Engineer: What surface of the target does this nanobody cover?

Analyst: It covers a patch of strands, helices and a connecting loop on a bacterial heavy metal sensor signal transduction histidine kinase, where charged and hydrophobic side chains lie close together. All structures and binding outcomes here are computed predictions, not measurements.

Engineer: The target sequence is: MKELPIIWQRLVDSQGRTCNRCSTTYESLQEAVAKLEEALRPLDIEIKFETREIDRESFKADPSQSNRVWIADKPIEDWLGASIASSPCCSVCGDSECRTLELGSDVFEVIPPNLVIRAVLVAASQLIGSGRESSNSKPKSCSD

The starting nanobody is: EVQLVESGGGLVQAGGSLRLSCVASGITISDHSMAWYRQPPGNERDWVATINKDQTLYADSVKGRFTVSRDNAKNTLYLQMNSLEPEDTATYYCWDFKEFIWGQGTLVTVSS

The predicted pose of the binder on its target:
Amino acid sequence: MKELPIIWQRLVDSQGRTCNRCSTTYESLQEAVAKLEEALRPLDIEIKFETREIDRESFKADPSQSNRVWIADKPIEDWLGASIASSPCCSVCGDSECRTLELGSDVFEVIPPNLVIRAVLVAASQLIGSGRESSNSKPKSCSD
Amino acid sequence: EVQLVESGGGLVQAGGSLRLSCVASGITISDHSMAWYRQPPGNERDWVATINKDQTLYADSVKGRFTVSRDNAKNTLYLQMNSLEPEDTATYYCWDFKEFIWGQGTLVTVSS
């Protein structure tokens, strides 16, 4: 059984609430995971979805740490060949800018489920490809 | 008290090589997912490489030049950096995905 971790990190306020952008990305992740668990089971891959929080101090020091997603310990943007940029946030973040995902000419403030699915499928394919490898293939005798 | 301590940084000329070390204490890292990040002067921390129990992964900008590895007996993560370019100038940080902690960083300066 190979594990494929998905980690989502976001800013939360003192009541544990997060902004609209993050909440909607969470829904995308839940949808993508639900669809992928059945598809990946025949490949002996189990998704391990985990969430983490950052506080306002950490967010102020680096706003790009909120709404951050890693798949198989690699950033989702690197799986997709995307870039990270920023756009103005809603009220939870104050006057900071929040992370966006840029892919070609498209800008995503919310990561849609189809991009999560695409990134996970690429990661799963690479994970399988990194498995058992390279034993020399010297022929065994045929008597056994 | 879990700690990660990076070392091995310094000044090197373009085309040169360095090996960075990250020694862990308070945890055993043998099956941890761990990564190297770097922060160029005045910029955000960028992901460089990951090692976990299944594979190694590299950012496109370092692929073929950098190699991440670890020595479980020494509880140490390594980054071998070859063919260094001025653009590789940054503070390099070790990261552990299980504890979600950084080291203090080690500065690499690549002169032209």

Numbering runs sequentially along each chain, without an antibody scheme. How do the two meet?

Analyst: The binder's S33 in CDR1, with T50 and N52 in CDR2, hydrogen bonds to target D73 in the loop. Also in CDR2, D54, Q55 and L57 reach the target's helices. In CDR3, F97 rests against target W70 and D73, and F100 against target I7 and R52. The framework contributes through Y37 and W47.

Engineer: Does N52G make this a better binder?

Analyst: No, it is predicted to make a far worse one. The binder's N52 hydrogen bonds to target D73, and with glycine there is no reliable bound arrangement. Glycine has no side chain to supply that bond, and it may also loosen CDR2.

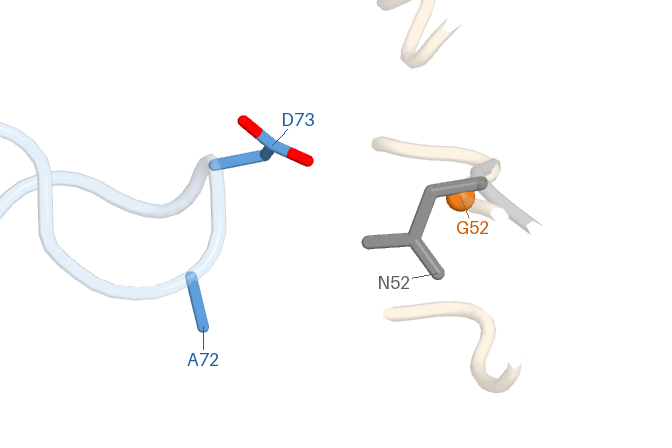
N52G laid onto the earlier design's pose, with the old side chain gray, the new residue orange, and target A72 and D73 blue. Only one of the repeated predictions is pictured each time, with dashes for its possible hydrogen bonds; the discussion ignores those that don't recur across predictions.

Engineer: Where does L57I land relative to the best design so far?

Analyst: Far below it in the predictions, so the starting design stays. L57 lies against target K74 and W79, while the isoleucine variant cannot be placed with confidence. The two side chains are the same size, which suggests that branching next to the backbone fits poorly here.

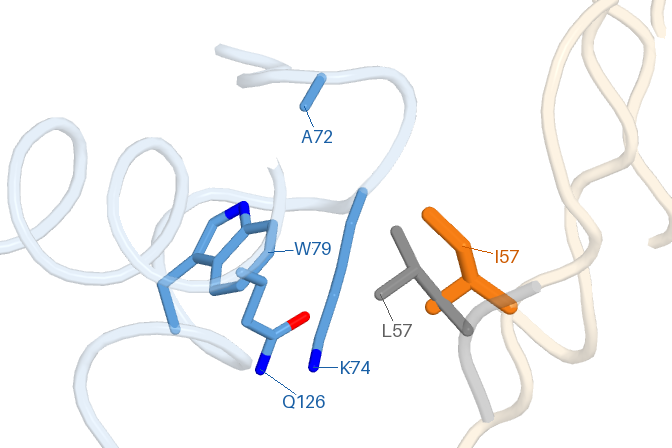
L57I beside target A72, K74, W79 and Q126.

Engineer: Briefly, what is the expected effect of F100Y?

Analyst: It is expected to diminish binding. F100 touches target I7 and R52. Tyrosine stays against R52 and adds a hydrogen bond to it, but loses I7. The new polar bond apparently does not repay the lost hydrophobic contact.

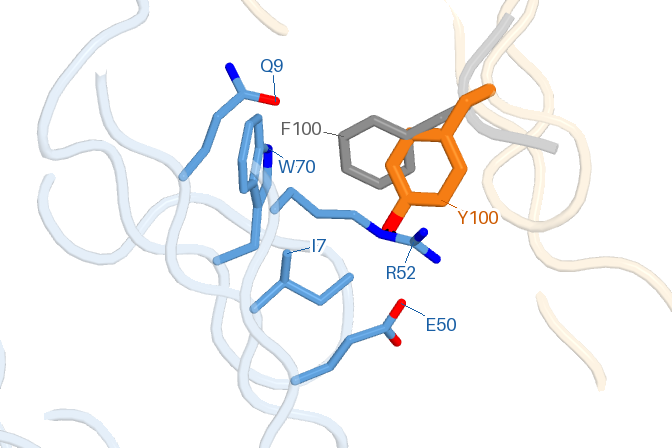
F100Y with target I7, Q9, E50, R52 and W70.

Engineer: What's the binding outcome of S33K?

Analyst: A large predicted reduction. The binder's small S33 nestles against target D73 and hydrogen bonds to it, whereas the lysine variant finds no convincing pose. A positive charge near aspartate looks attractive, but lysine is probably too long for the space.

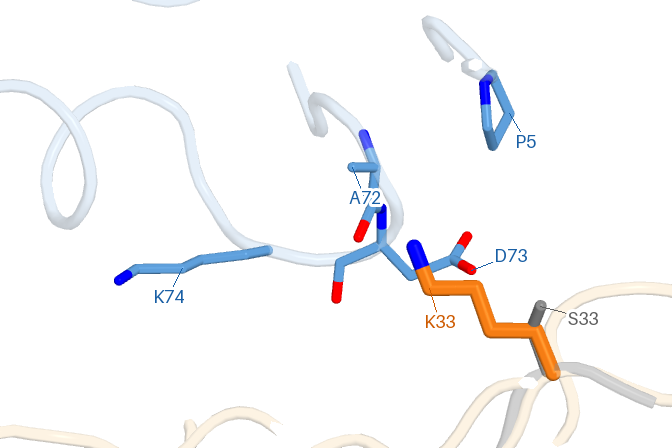
S33K laid onto the earlier design's pose, near target P5, A72, D73 and K74.

Engineer: Would L57M be worth keeping?

Analyst: Yes, predicted binding improves, and this becomes the best design so far. Methionine lies against target K74 and W79 just as leucine does, so those contacts alone don't explain the gain. Its flexible, unbranched chain may settle more comfortably against the tryptophan ring and the hydrocarbon part of the lysine.

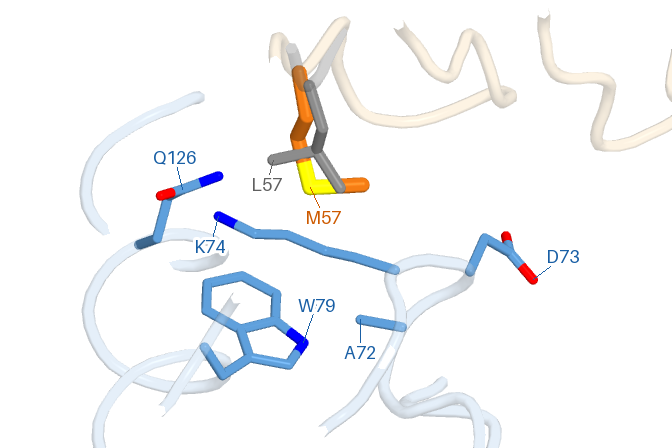
L57M with target A72, D73, K74, W79 and Q126.

Engineer: With M57 carried forward, does D54I make a better binder?

Analyst: No, a much worse one, as modelled. D54 in CDR2 rests on target L127, but isoleucine only grazes L127, S130 and R132. The binder's neighbouring Q55 also loses a hydrogen bond to target Q126 that it makes in the best design so far. Offering a hydrophobic partner to a leucine does not guarantee close packing.

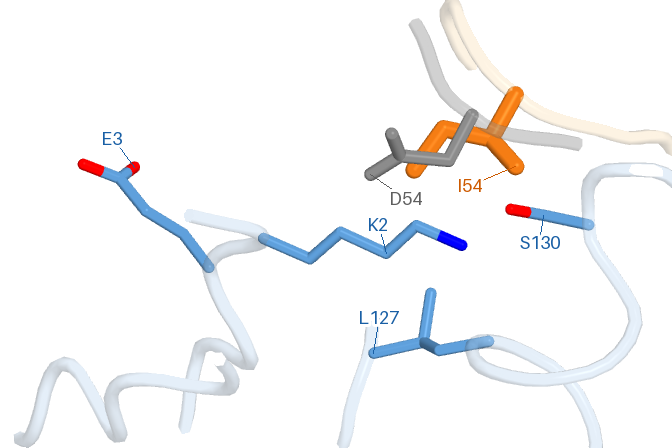
D54I near target K2, E3, L127 and S130.

Engineer: Where does T50I land against the best design so far?

Analyst: Its predicted binding is far lower. T50 in CDR2 touches target D73 and hydrogen bonds to its backbone. With isoleucine, the placement of the binder becomes uncertain. The substitution removes a hydroxyl and adds bulk, and either could spoil a close polar fit against the loop.

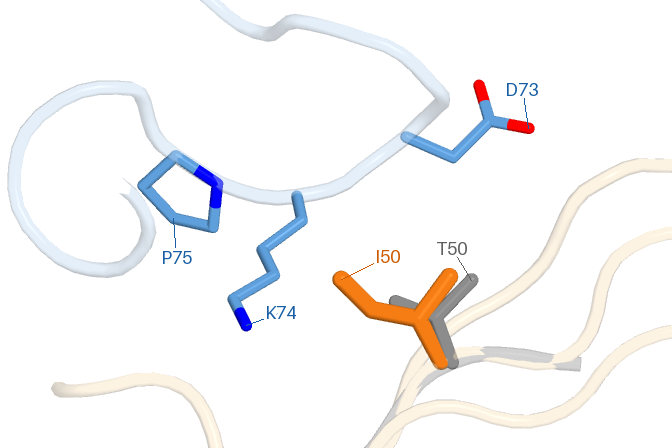
T50I laid onto the earlier design's pose, beside target D73, K74 and P75.

Engineer: What effect is expected from D54R?

Analyst: It is expected to weaken binding greatly. Arginine keeps the contact with target L127 and hydrogen bonds to the backbone of target E3, while its own backbone bonds to target S130. The binder's M57 also gains contact with target D73. Yet the bond from binder Q55 to target Q126 disappears, as it does with isoleucine. That bond, or the aspartate's charge, may matter more than the additions.

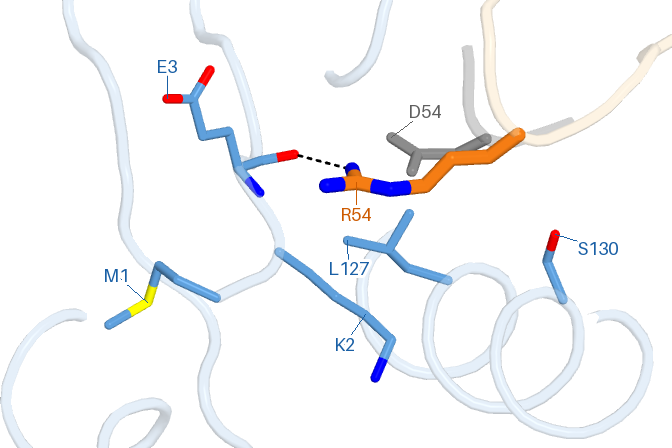
D54R with target M1, K2, E3, L127 and S130.

Engineer: What's the outcome of F100Y now that M57 is present?

Analyst: A large reduction in computed binding. In this background the binder's F100 contacts target I7, Q9, R52 and W70, and tyrosine retains only I7 and R52. The added hydroxyl costs packing in both backgrounds, perhaps because the ring must shift to accommodate it.

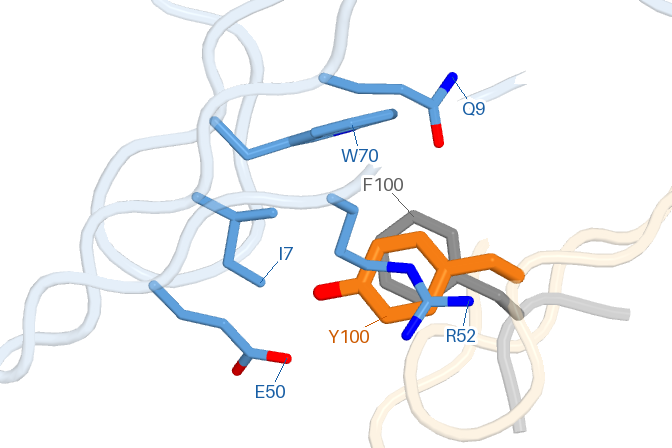
F100Y among target I7, Q9, E50, R52 and W70.

Engineer: If F100L were adopted, would it be worth keeping?

Analyst: No, predicted binding declines sharply. Phenylalanine spreads across the target's strands at I7, Q9, R52 and W70, while the leucine variant has no dependable docking position. Hydrophobicity alone seems insufficient, and the site probably needs the reach and flat face of the ring.

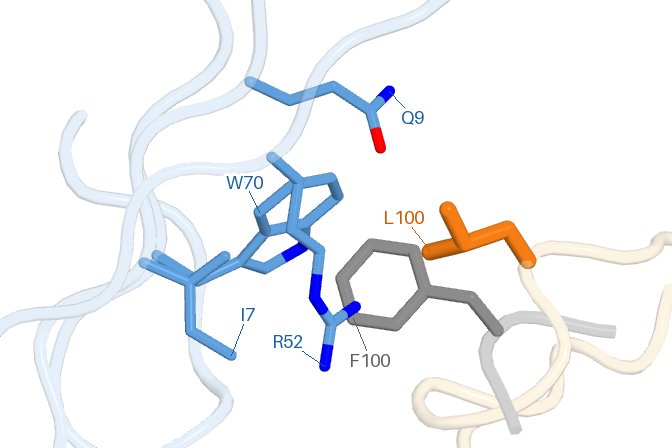
F100L with target I7, Q9, R52 and W70.

Engineer: Does E99P improve the binder?

Analyst: No, the prediction is far worse. E99 in CDR3 has no persistent contact with the target, yet proline leaves the whole binding mode in doubt. No lost contact explains that. Proline restricts the backbone and removes its amide hydrogen, so it may distort the loop that presents the binder's F97 and F100.

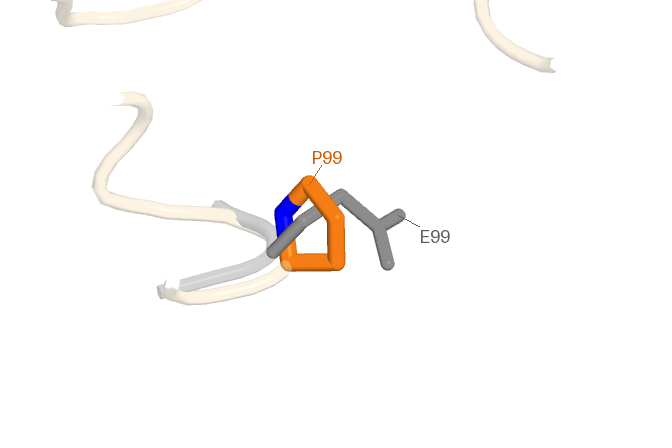
E99P laid onto the earlier design's pose, with no target residue close enough to draw.

Engineer: Where does M57R land relative to the best design so far?

Analyst: Far below it, as computed. The binder's methionine sits against target K74 and W79, and arginine yields no trustworthy complex. Arginine is flexible too, but it is longer and brings a positive charge near the target's lysine, which is plausibly unfavorable.

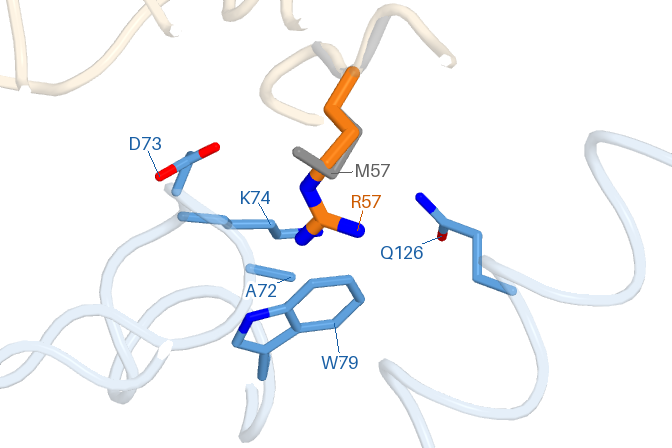
M57R laid onto the earlier design's pose, near target A72, D73, K74, W79 and Q126.

Engineer: And the expected effect of M57F?

Analyst: Binding is expected to drop steeply. Methionine's fit against target K74 and W79 gives way to an unsettled pose. Phenylalanine is hydrophobic, but its ring is broad and rigid. Taken with isoleucine and arginine, this suggests a site that prefers an uncharged, adaptable chain that is slim near the backbone.

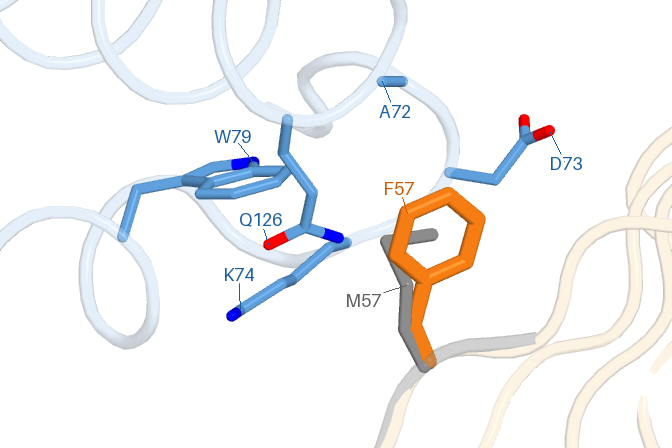
M57F laid onto the earlier design's pose, beside target A72, D73, K74, W79 and Q126.

Engineer: What does S33Y do to binding?

Analyst: It brings a large predicted reduction. Serine hydrogen bonds to target D73 at close range, and the tyrosine variant cannot be positioned reliably. Tyrosine also has a hydroxyl, but carries it at the far end of a bulky ring, probably beyond where this bond can form.

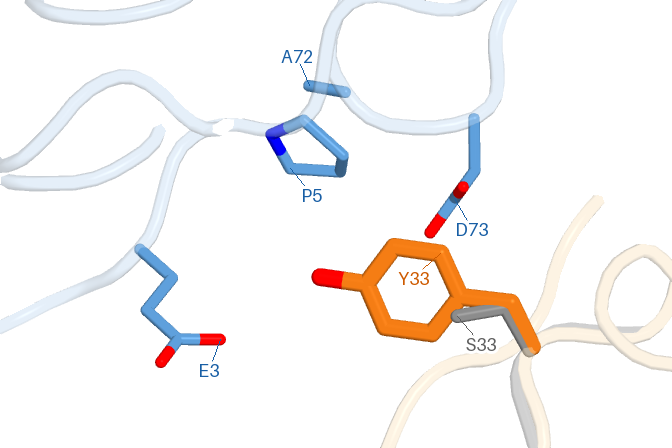
S33Y laid onto the earlier design's pose, near target E3, P5, A72 and D73.

Engineer: Would E99D be a step worth keeping?

Analyst: No, modelled binding declines. Neither glutamate nor aspartate holds a lasting target contact at this CDR3 position, so the contacts leave the result unexplained. The charge is unchanged, and an effect on loop shape is possible, as with proline, though the penalty here is smaller.

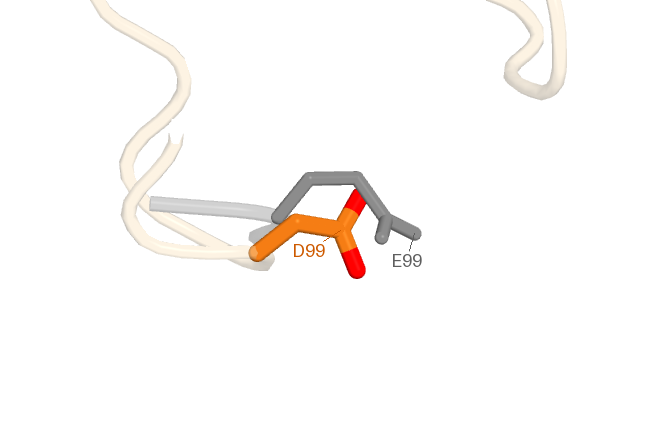
E99D, with no target residue close enough to draw.

Engineer: Does S33E make this a better binder?

Analyst: No, a far worse one in the predictions. The binder's serine hydrogen bonds to target D73, while glutamate gives no credible pose. Repulsion from D73 may contribute, but lysine and tyrosine fare badly too, so size is the likelier common cause.

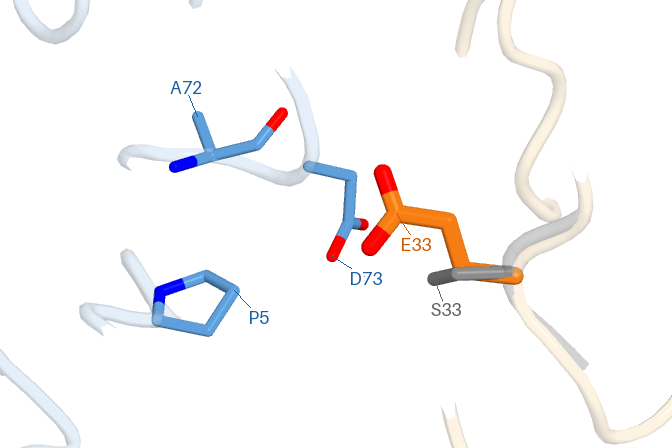
S33E laid onto the earlier design's pose, near target P5, A72 and D73.

Engineer: Where does the F97R step land relative to the best design so far?

Analyst: Above it in predicted binding, so L57M+F97R goes forward. F97 in CDR3 lies against target W70 and D73. Arginine gives up W70, rests against P5, I7 and D73, and forms a salt bridge with D73. Elsewhere, binder Y37 gains contact with target P75, and binder M57 with target Q126. Arginine likely suits this spot because its long chain can meet hydrophobic residues while its charged tip reaches the aspartate.

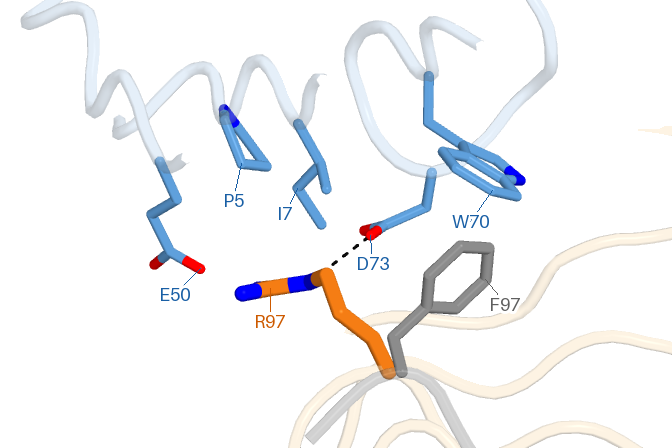
F97R with target P5, I7, E50, W70 and D73.

Engineer: What is the expected effect of N52K on that design?

Analyst: It is expected to diminish binding severely. The binder's N52 hydrogen bonds to target D73, and lysine leaves no well-defined complex. Since glycine also does poorly, the position seems to need asparagine's particular length and bonding geometry, which an opposite charge cannot replace.

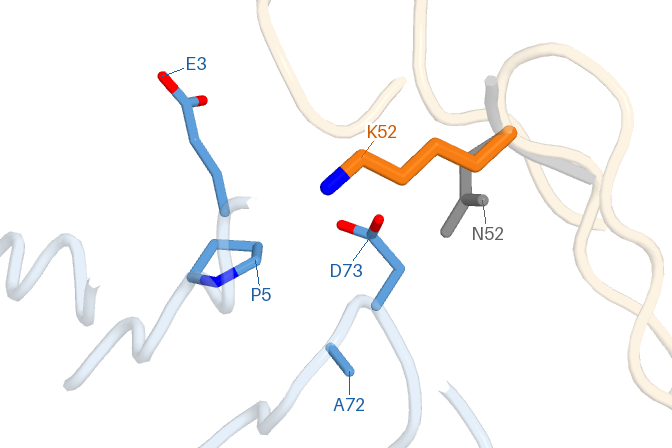
N52K laid onto the earlier design's pose, near target E3, P5, A72 and D73.

Engineer: Which design is best overall?

Analyst: L57M+F97R. It is predicted to bind far better than the start, with moderate confidence in its interface. Its sequence is: EVQLVESGGGLVQAGGSLRLSCVASGITISDHSMAWYRQPPGNERDWVATINKDQTMYADSVKGRFTVSRDNAKNTLYLQMNSLEPEDTATYYCWDRKEFIWGQGTLVTVSS

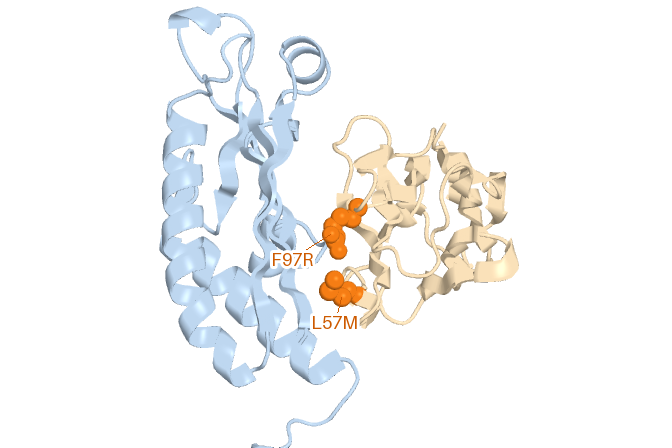
The final complex, with the target pale blue, the binder pale orange, and the side chains of L57M+F97R as orange spheres.

Engineer: What does this target want from a binder?

Analyst: The predictions favor an interface centred on target D73, with compact hydrogen bonding side chains at binder S33, T50 and N52, and a salt bridge from R97. Around that centre, they favor flexible methionine at binder position 57 against target K74, W79 and Q126, and phenylalanine at 100 against target I7, R52 and W70. The binder's D54 and Q55 hold the helix bearing target Q126, L127 and S130. Framework Y37 and W47 together cover target W70, K74, P75 and D78, though no substitution tests them.

The predictions argue against large side chains at binder position 33, replacing the polar groups at 50 and 52, and trading D54 for a hydrophobic or positive residue. They also disfavor isoleucine, a ring or a positive charge at 57, tyrosine or leucine at 100, and proline or aspartate at 99, even though that position has no steady contact with the target.